# Antibody Fv substitutions against a WYL domain-containing protein

The target was a WYL domain-containing protein from Parabacteroides sp. TM07-1AC, possibly a single domain of it. The site lay mainly on strands, including Glu51 to Lys56, Gln75 to Gly80, Ile85 to Tyr89, Leu110 and Gln111, and extended to nearby loops and the helical residues Ala113, Ser114 and Arg116.

Target sequence: MRIIAKYGFLPWSRWKILFIGEQTLLPSPDITPEHFYKNCFGIIRDNKQPEKIILKVYKEQVDYVRSLPLHHSQQEVETGDGYAIFQYYIRPSFDFIQQLLWHRENMEVLQPASLRKEVYSILQQLLSRYQ

Starting Fv: VH: QVQLTESGPGLVAPSQSLSITCTVSGFSLTSYFVHWVRQPPGKGLEWLVVIPMDGNTKYNSALKSRLSISKDNSKSQVFLKMNSLQTDDTAMYYCARDTQESYWGQGTTLTVSS VL: DIELTQSPATLSVTPGDSVSLSCRASQSVYVILHWYQQKSHESPRLLIKYTSKHASGIPSRFSGSGSGTDFTLSINSVETEDFGMYFCQQEDGGALTFGGGTKLEIK

Here is the predicted structure of the unmutated complex.
């Protein structure tokens, strides 16, 4: 049901299906057709490059992330008591940061330091609004 | 089982180029980063370069102008080239898989001498 | 670029002694600091990951601690098989940095 037009336009949506004689499809990304990675959001602009990202996930969110990986590059690299550490190779764009924050206090960026600092800045601004 | 094996020329004259190959087995180059690291005799480890699964490489800034890396996923091979060799490039050259269960090859010795 | 400084450069000890090896980072690496052992004529072997977690098959006499910029590898009751080189390593931004190493040798 998915098709890549030459220009994908829907920043918060999925692919349009285009039928011109033959159906042209991209594979379902990742694990479900609802995930969008590397080929969904070319329209939302930033200049960030893919980076190795190390996330620490806490408590019950560990099992959630295991069952529904954030990205097809997800690898679980360490397991501890009440947490797990996952590695990714992802462009840390606005949409990825929104995904990180969705997990609230149960997801922590360990590296890269630049992303950890960017999330910290967002959290400081948020804290100031609640004061 | 995961293995990495380096192969190279052994002895090279100054000003020539190094070409060495890392052949991997037990994992796919489409799923893991591979690094090159060298160790001069009696000295420490020096990181050279990484090639991520998408091929978007990062180099040691001090050596960047002399290094290039590529891979052939279908042959499970990673290729390192270093230009303008000097005698202080004499070292053991390792390839290693980038994970927390780090796997290293046995290394290949490069001697730069006339 | 992040630099890792290891001290001392050499530790001469008798089997049974306990030792501590230091690694200092020029910038915070939080807890993403790993330790390797390298015996003569061998490839490096991962000992400790994320400051304090044992890699697979590592004896309990090895332990790691620290955070930020100051890290320690401790070996409780050194055994003859422990002699060799020890390196710390960081990976921020995907680029690796190794410390200069500490040589653990028999007195």
């Amino acid at each position: 049901m998915r098709i890549i037009a030459k220009y994908g336009f829907l920043p918060w949506s999925r692919w349009k299906i285009l039928f011109i004689g033959e159906q042209t499809l991209l594979p379902s990304p990742d694990i479900t057709p609802e995930h969008f990675y590397k080929n969904c959001f070319g329209i939302i602009r930033d200049n960030k490059q893919p980076e190795k990202i190390i996330l620490k996930v806490y408590k019950e969110q560990v099992d959630y992330v295991r069952s529904l990986p954030l990205h097809h590059s997800q690898q679980e690299v360490e397991t501890g008591d009440g947490y797990a550490i996952f590695q990714y190779y992802i462009r840390p764009s606005f949409d990825f940061i929104q995904q990180l924050l969705w997990h609230r206090e149960n997801m922590e960026v360990l590296q890269p330091a630049s992303l950890r600092k960017e999330v910290y800045s967002i959290l400081q601004q948020l804290l100031s609004r609640y004061q | 089982q995961v293995q990495l094996t380096e192969s190279g020329p052994g002895l090279v004259a100054p000003s020539q180029s190094l070409s060495i190959t890392c052949t991997v087995s037990g994992f796919s180059l489409t799923s893991y980063f591979v690094h090159w690291v060298r160790q001069p005799p009696g000295k420490g480890l020096e990181w050279l370069v990484v090639i991520p699964m998408d091929g978007n490489t990062k180099y040691n800034s001090a050596l960047k102008s002399r290094l290039s890396i590529s891979k052939d996923n279908s042959k499970s091979q990673v290729f390192l080239k270093m230009n303008s060799l000097q005698t202080d490039d004499t070292a053991m050259y390792y390839c290693a898989r980038d994970t927390q269960e780090s796997y290293w090859g046995q290394g290949t010795t490069l001697t730069v001498s006339s | 670029d992040i630099e890792l400084t290891q001290s001392p450069a050499t530790l001469s000890v008798t089997p049974g002694d306990s030792v501590s090896l230091s690694c200092r980072a020029s910038q915070s690496v939080y807890v993403i600091l790993h330790w390797y052992q390298q015996k003569s004529h061998e490839s490096p072997r991962l000992l400790i990951k994320y400051t304090s977690k044992h890699a697979s098959g590592i004896p309990s006499r090895f332990s790691g601690s620290g955070s930020g910029t100051d890290f320690t590898l401790s070996i409780n009751s050194v055994e003859t098989e422990d002699f060799g080189m020890y390196f710390c390593q960081q990976e921020d931004g995907g680029a690796l940095t190794f410390g200069g190493g500490t040589k653990l040798e028999i007195k």

Numbering runs sequentially along each chain. Binder residues are marked VH or VL, and unmarked residues belong to the target. All structures and outcomes came from computer prediction, with nothing measured in an assay. Each mutant was built on and compared with the reference, the best design up to that point.

## VL Tyr30 to Gln and VL Ile32 to Val

With these substitutions, interaction with the target was predicted to be favored. VL Gln30 kept the tyrosine's packing on Leu110 and Arg116 but lost its hydrogen bond to Glu108. VL Val32 still met Leu110 and Gln111 but left Ile54, which VL Glu91 now touched. Smaller side chains may have let the loop settle more comfortably. The mutant became the reference.

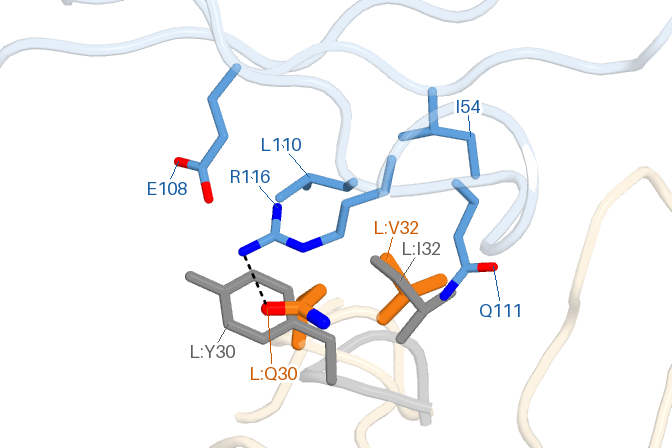
VL Tyr30 to Gln and VL Ile32 to Val near Ile54, Glu108, Leu110, Gln111 and Arg116, with old side chains gray, new ones orange and target residues blue. Only one of the repeated predictions is pictured each time, with dashes for its possible hydrogen bonds; the text counts only contacts that most of the models share.

## VH Gln100 to Arg and VL Val31 to Ile

When these were introduced into the reference, predicted binding improved. VH Arg100 in CDR-H3 kept the glutamine's contact with Val77 and also packed against and hydrogen-bonded to Gln75. VL Ile31 rested on Leu110, which valine had only grazed, and VL Val32 reached Ile54. Either longer side chain could have helped by closing a gap, and both were carried forward.

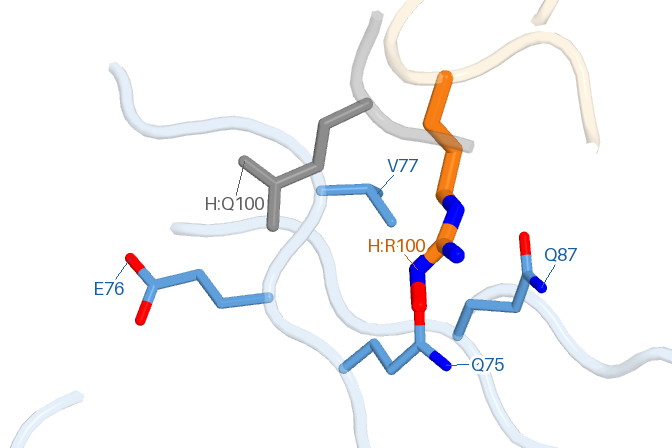
VH Gln100 to Arg beside Gln75, Glu76, Val77 and Gln87.

## VH Pro52 to Leu and VL Tyr50 to Asn

Taken as a pair, these appeared to disfavor binding strongly in the model. VH Leu52 lay against Tyr89, as proline had. VL Tyr50 had covered Val77, Glu78 and Ile85, whereas asparagine offered only a hydrogen bond to Glu78. VL Lys53 gained a hydrogen bond to the Thr79 backbone, but VL Lys49 lost its salt bridge with Glu78 and VL Val32 left Ile54. Uncovering a largely nonpolar patch was a plausible cause, and the reference was retained.

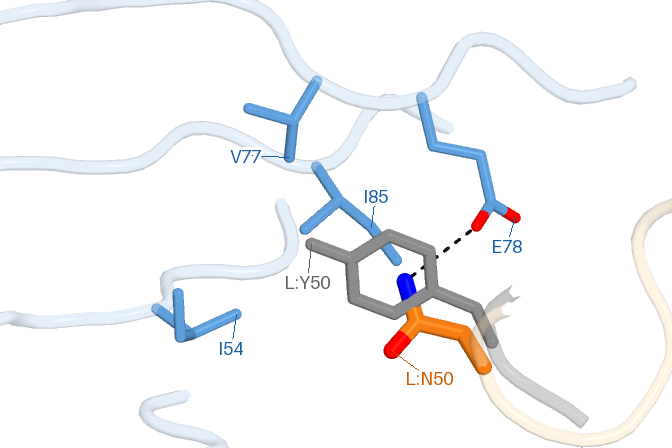
VL Tyr50 to Asn with Ile54, Val77, Glu78 and Ile85.

## VH Pro52 to Phe

The prediction for this substitution was favorable. Old and new residues in this CDR-H2 position both packed on Tyr89, so the gain probably came from a better fit, with an aromatic ring offering the tyrosine a broader surface. VH Phe52 joined the reference.

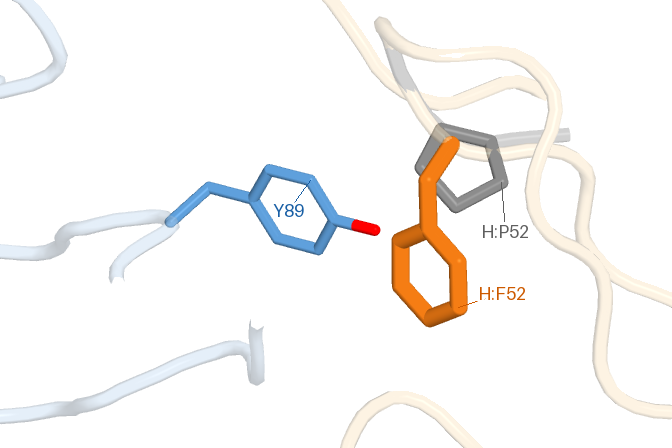
VH Pro52 to Phe against Tyr89.

## VH Asp54 to Phe and VL Val32 to Tyr

These substitutions seemed to hurt predicted binding badly. The Fv adopted a different pose. VH Asp54 had packed on and hydrogen-bonded to Tyr89, while phenylalanine lay among Lys56, Glu78, Ile85 and Leu110. VL position 32 moved from Leu110 and Gln111 to Ser73 and Gln75. The original arrangement may have been unable to accommodate one or both rings, and neither was kept.

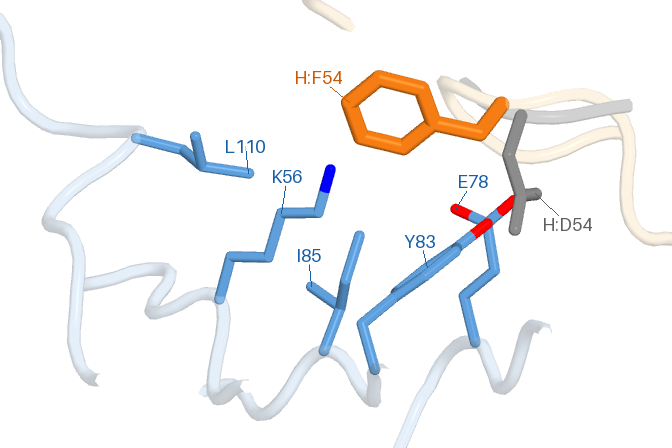
VH Asp54 to Phe with Lys56, Glu78, Tyr83, Ile85 and Leu110, the old binder laid onto the new pose.

## VL Gly93 to Tyr

In this mutant, the computed interaction was essentially unaffected. Glycine in CDR-L3 had hardly reached Pro112. Tyrosine packed along Pro112, Ala113 and Ser114 and hydrogen-bonded to the Ser114 backbone, while the backbone of VL Asp92 lost its hydrogen bond to Gln111. Gains and losses may have cancelled, and the reference stayed as it was.

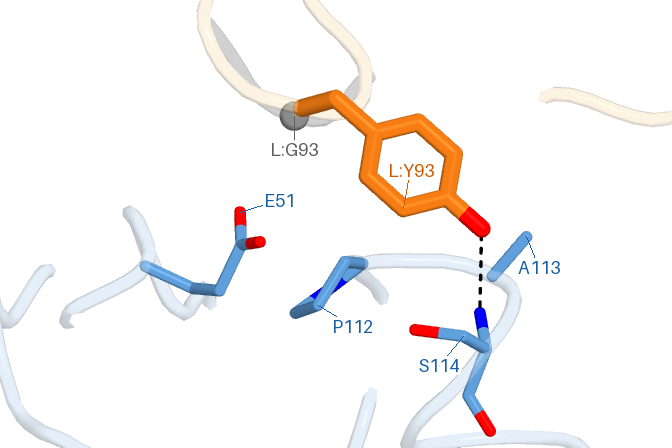
VL Gly93 to Tyr near Glu51, Pro112, Ala113 and Ser114.

## VH Phe52 to Leu and VL Gln30 to Tyr

Once these entered the reference, predicted binding declined. VH Leu52 still touched Tyr89, though without an aromatic face. The restored VL Tyr30 packed on Arg116 but gave up the glutamine's contact with Leu110. Either change could have loosened the fit, and both were dropped.

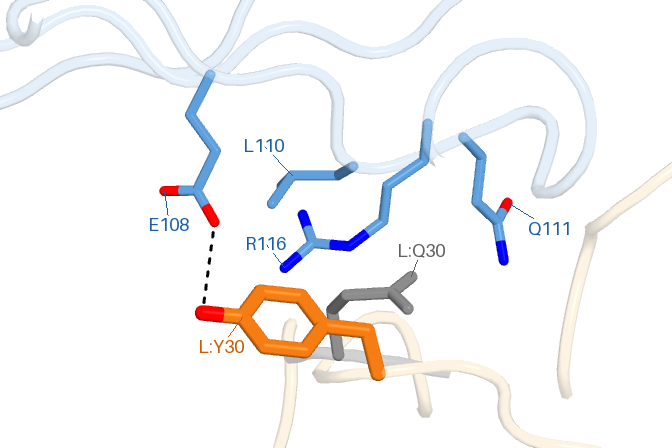
VL Gln30 to Tyr with Glu108, Leu110, Gln111 and Arg116.

## VL Asp92 to Phe

Taken on its own, this appeared to weaken modelled binding greatly. The aspartate had packed on Gln111 and hydrogen-bonded to the Ala113 backbone at the start of a helix, a place that often suits a carboxylate. Phenylalanine lay on Leu110, Ala113 and Arg116 and bonded to Ala113 through its own backbone. VL Glu91 shifted from Ile54 to Gln111, and VL Gln30 lost Leu110. The new packing apparently could not replace the small polar side chain, so the aspartate stayed.

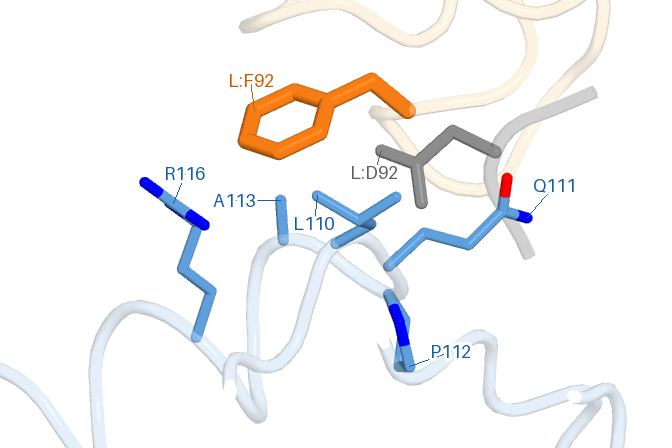
VL Asp92 to Phe among Leu110, Gln111, Pro112, Ala113 and Arg116.

## VH Phe52 to Ile and VL Gly93 to Leu

The computed verdict on this pair was strongly unfavorable. VH Ile52 remained against Tyr89, and VL Leu93 only brushed Glu51 and Pro112, adding little over glycine. Losing the aromatic ring may have mattered, but the contacts did not explain so large a drop. The mutant was set aside.

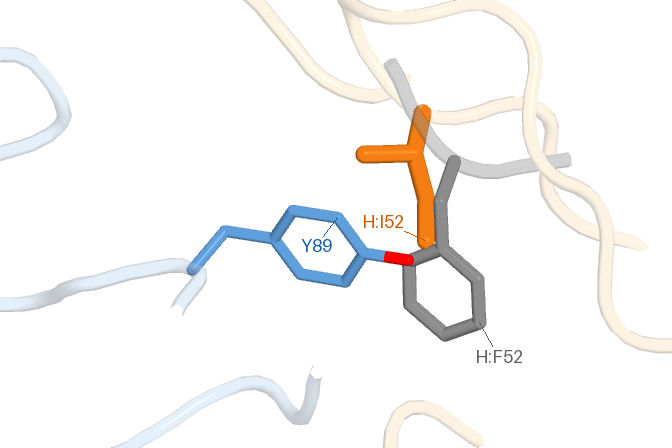
VH Phe52 to Ile beside Tyr89.

## VH Asp54 to Ile and VL Tyr50 to Met

These seemed to do great harm to predicted binding. VH Ile54 touched Asn39 and lacked the aspartate's hydrogen bond and packing with Tyr89. VL Met50 kept Glu78 and Ile85 but exchanged Val77 for Ile54. VL Gln30 gained a hydrogen bond to Arg116, while the backbones of VH Ser31 and VL Asp92 lost theirs to Gln75 and Gln111. Nonpolar bulk seemingly could not stand in for the original side chains, and the reference was unchanged.

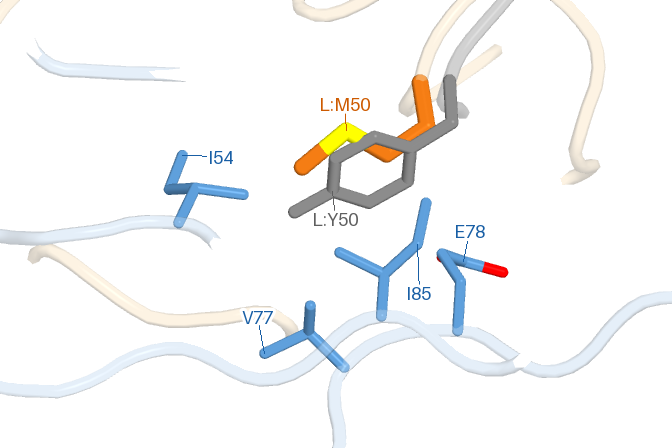
VL Tyr50 to Met with Ile54, Val77, Glu78 and Ile85.

## VH Phe52 to Arg and VL Lys53 to Trp

With this pair, interaction was predicted to be heavily disfavored. The new residues kept their predecessors' partners, Tyr89 for VH Arg52 and Glu78 for VL Trp53. VH Lys58 gained a salt bridge with Glu51, but VL Lys49 lost its own with Glu78, and the backbone hydrogen bonds from VH Ser31 and VL Asp92 disappeared. Removing positive charge beside Glu78 or the ring beside Tyr89 could have been responsible. Neither substitution was kept.

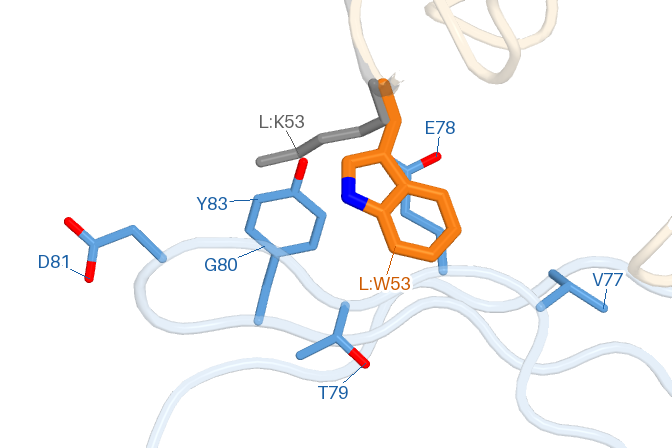
VL Lys53 to Trp near Val77, Glu78, Thr79, Gly80, Asp81 and Tyr83.

## VH Tyr32 to Phe and VH Asp98 to Glu

When these were introduced, predicted binding held steady. VH Phe32 packed on Gln75, which tyrosine had only skimmed. VH Glu98 formed a salt bridge with Lys52, where the reference's aspartate had merely grazed Gln87, and VL Glu91 lost contact with Ile54. These conservative changes seemed to be tolerated, but were not carried forward.

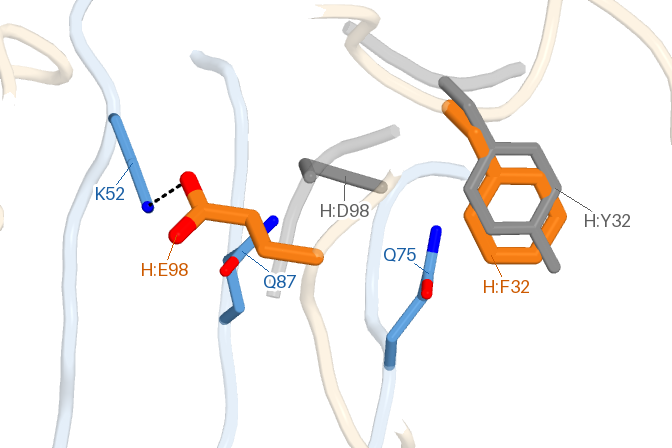
VH Asp98 to Glu and VH Tyr32 to Phe with Lys52, Gln75 and Gln87.

## VH Thr99 to Gly, VL Ser52 to Asn and VL Gly93 to Tyr

Taken together, these appeared to favor binding in the model. VL Tyr93 again lay along Pro112 to Ser114, trading the VL Asp92 hydrogen bond with Gln111 for its own to the Ser114 backbone. VH Gly99 made only glancing contacts, as threonine had, and VL position 52 had no consistent partner before or after. VH Lys58 gained a salt bridge with Glu51, and VL Lys49 a hydrogen bond to the Val77 backbone.

Because VL Tyr93 alone had been neutral, the gain presumably involved at least one of the other substitutions, perhaps through loop shape. All three entered the reference.

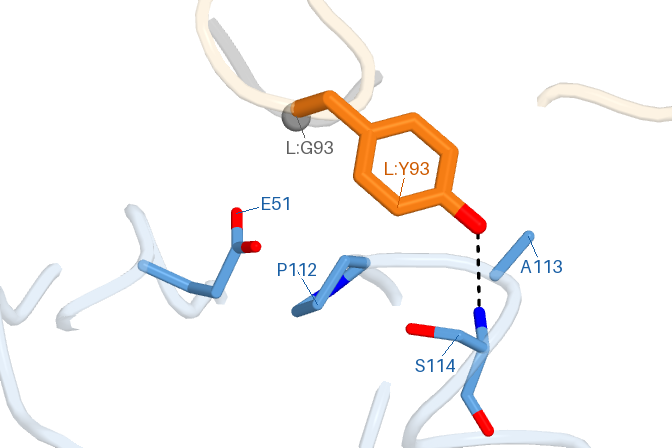
VL Gly93 to Tyr alongside Glu51, Pro112, Ala113 and Ser114.

## VH Tyr32 to Asp, VH Phe52 to Val and VH Arg100 to Tyr

The prediction for this mutant was very unfavorable. In this reference VH Tyr32 packed on Gln75, which aspartate scarcely reached. VH Val52 offered Tyr89 a smaller surface. VH Tyr100 packed on Ile54, Val77, Glu78 and Ile85 and hydrogen-bonded to Glu78, replacing the arginine's bond to the Glu76 backbone. The contacts of VH Lys58 with Glu51, VH Asp98 with Gln87 and VL Val32 with Ile54 were lost. The new ring may have crowded the patch used by VL Tyr50, though no single cause was isolated. The reference stood.

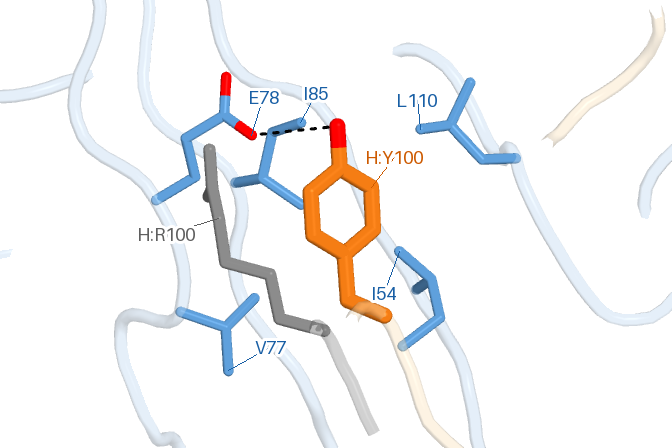
VH Arg100 to Tyr with Ile54, Val77, Glu78, Ile85 and Leu110, the old binder laid onto the new pose.

## VH Ser31 to Leu, VH Tyr32 to Asp and VH Phe33 to Gly

These CDR-H1 substitutions seemed to hurt predicted binding. VH Leu31, like serine, barely met Gln75, and VH Asp32 replaced packing on Gln75 with a hydrogen bond. VH Gly33 lost the phenylalanine's packing on Lys52 and Tyr89, plausibly the main cost. VH Asp98 gained packing on Lys52, while VL Lys49 lost its bond to Val77. The mutant was not adopted.

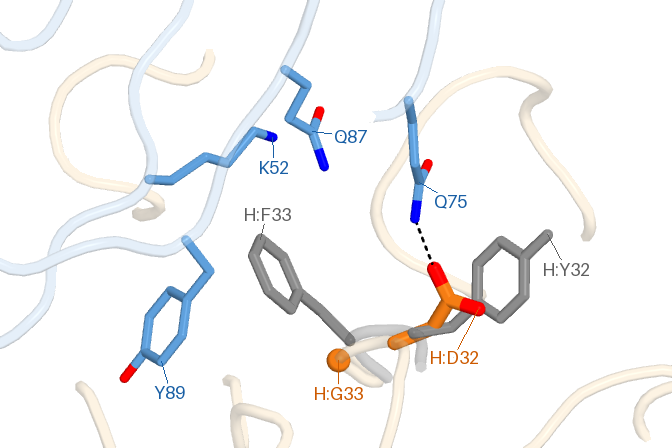
VH Phe33 to Gly and VH Tyr32 to Asp near Lys52, Gln75, Gln87 and Tyr89.

## The resulting design

The best design overall carried VH Phe52, Gly99 and Arg100 with VL Gln30, Ile31, Val32, Asn52 and Tyr93. It was predicted to bind far better than the starting Fv, and its interface was modelled with confidence.

Final Fv: VH: QVQLTESGPGLVAPSQSLSITCTVSGFSLTSYFVHWVRQPPGKGLEWLVVIFMDGNTKYNSALKSRLSISKDNSKSQVFLKMNSLQTDDTAMYYCARDGRESYWGQGTTLTVSS VL: DIELTQSPATLSVTPGDSVSLSCRASQSVQIVLHWYQQKSHESPRLLIKYTNKHASGIPSRFSGSGSGTDFTLSINSVETEDFGMYFCQQEDYGALTFGGGTKLEIK

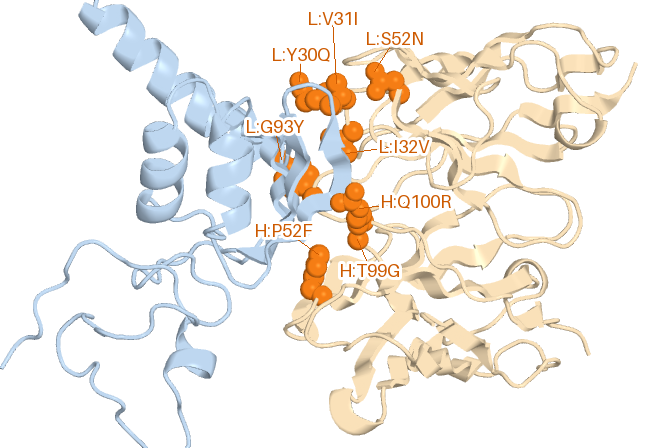
The whole final complex, with the target pale blue, the binder pale orange and side chains that differ from the start as orange spheres.

## What the target wanted from a binder

Around Tyr89, the predictions favored aromatic packing from VH Phe33 and Phe52, with hydrogen bonds from VH Asp54 and Asn56. VH Phe52 was the only substitution that helped alone. Every mutant that removed it fared worse, although each carried other changes.

Along Gln75 to Glu78, they favored a long hydrogen-bond donor at VH Arg100, a broad ring at VL Tyr50 over Val77 and Ile85, and VL Lys49 and Lys53 beside Glu78. Complementary charges also lay across the site, with VH Asp98 and VL Glu91 facing Lys52 and VH Lys58 facing Glu51.

Near Leu110 and Gln111, the favored side chains were of modest size: VL Gln30, Ile31 and Val32, with VL Asp92 bonding to the Ala113 backbone. There was room for tyrosine at VL position 93, though it brought no benefit alone.

The clearest thing to avoid was phenylalanine at VL position 92. Combined substitutions also argued against nonpolar residues at VH position 54, a large ring at VL position 32 or VH position 100, and loss of the rings at VH position 33 or VL position 50. New contacts often failed to improve the prediction when established ones were displaced.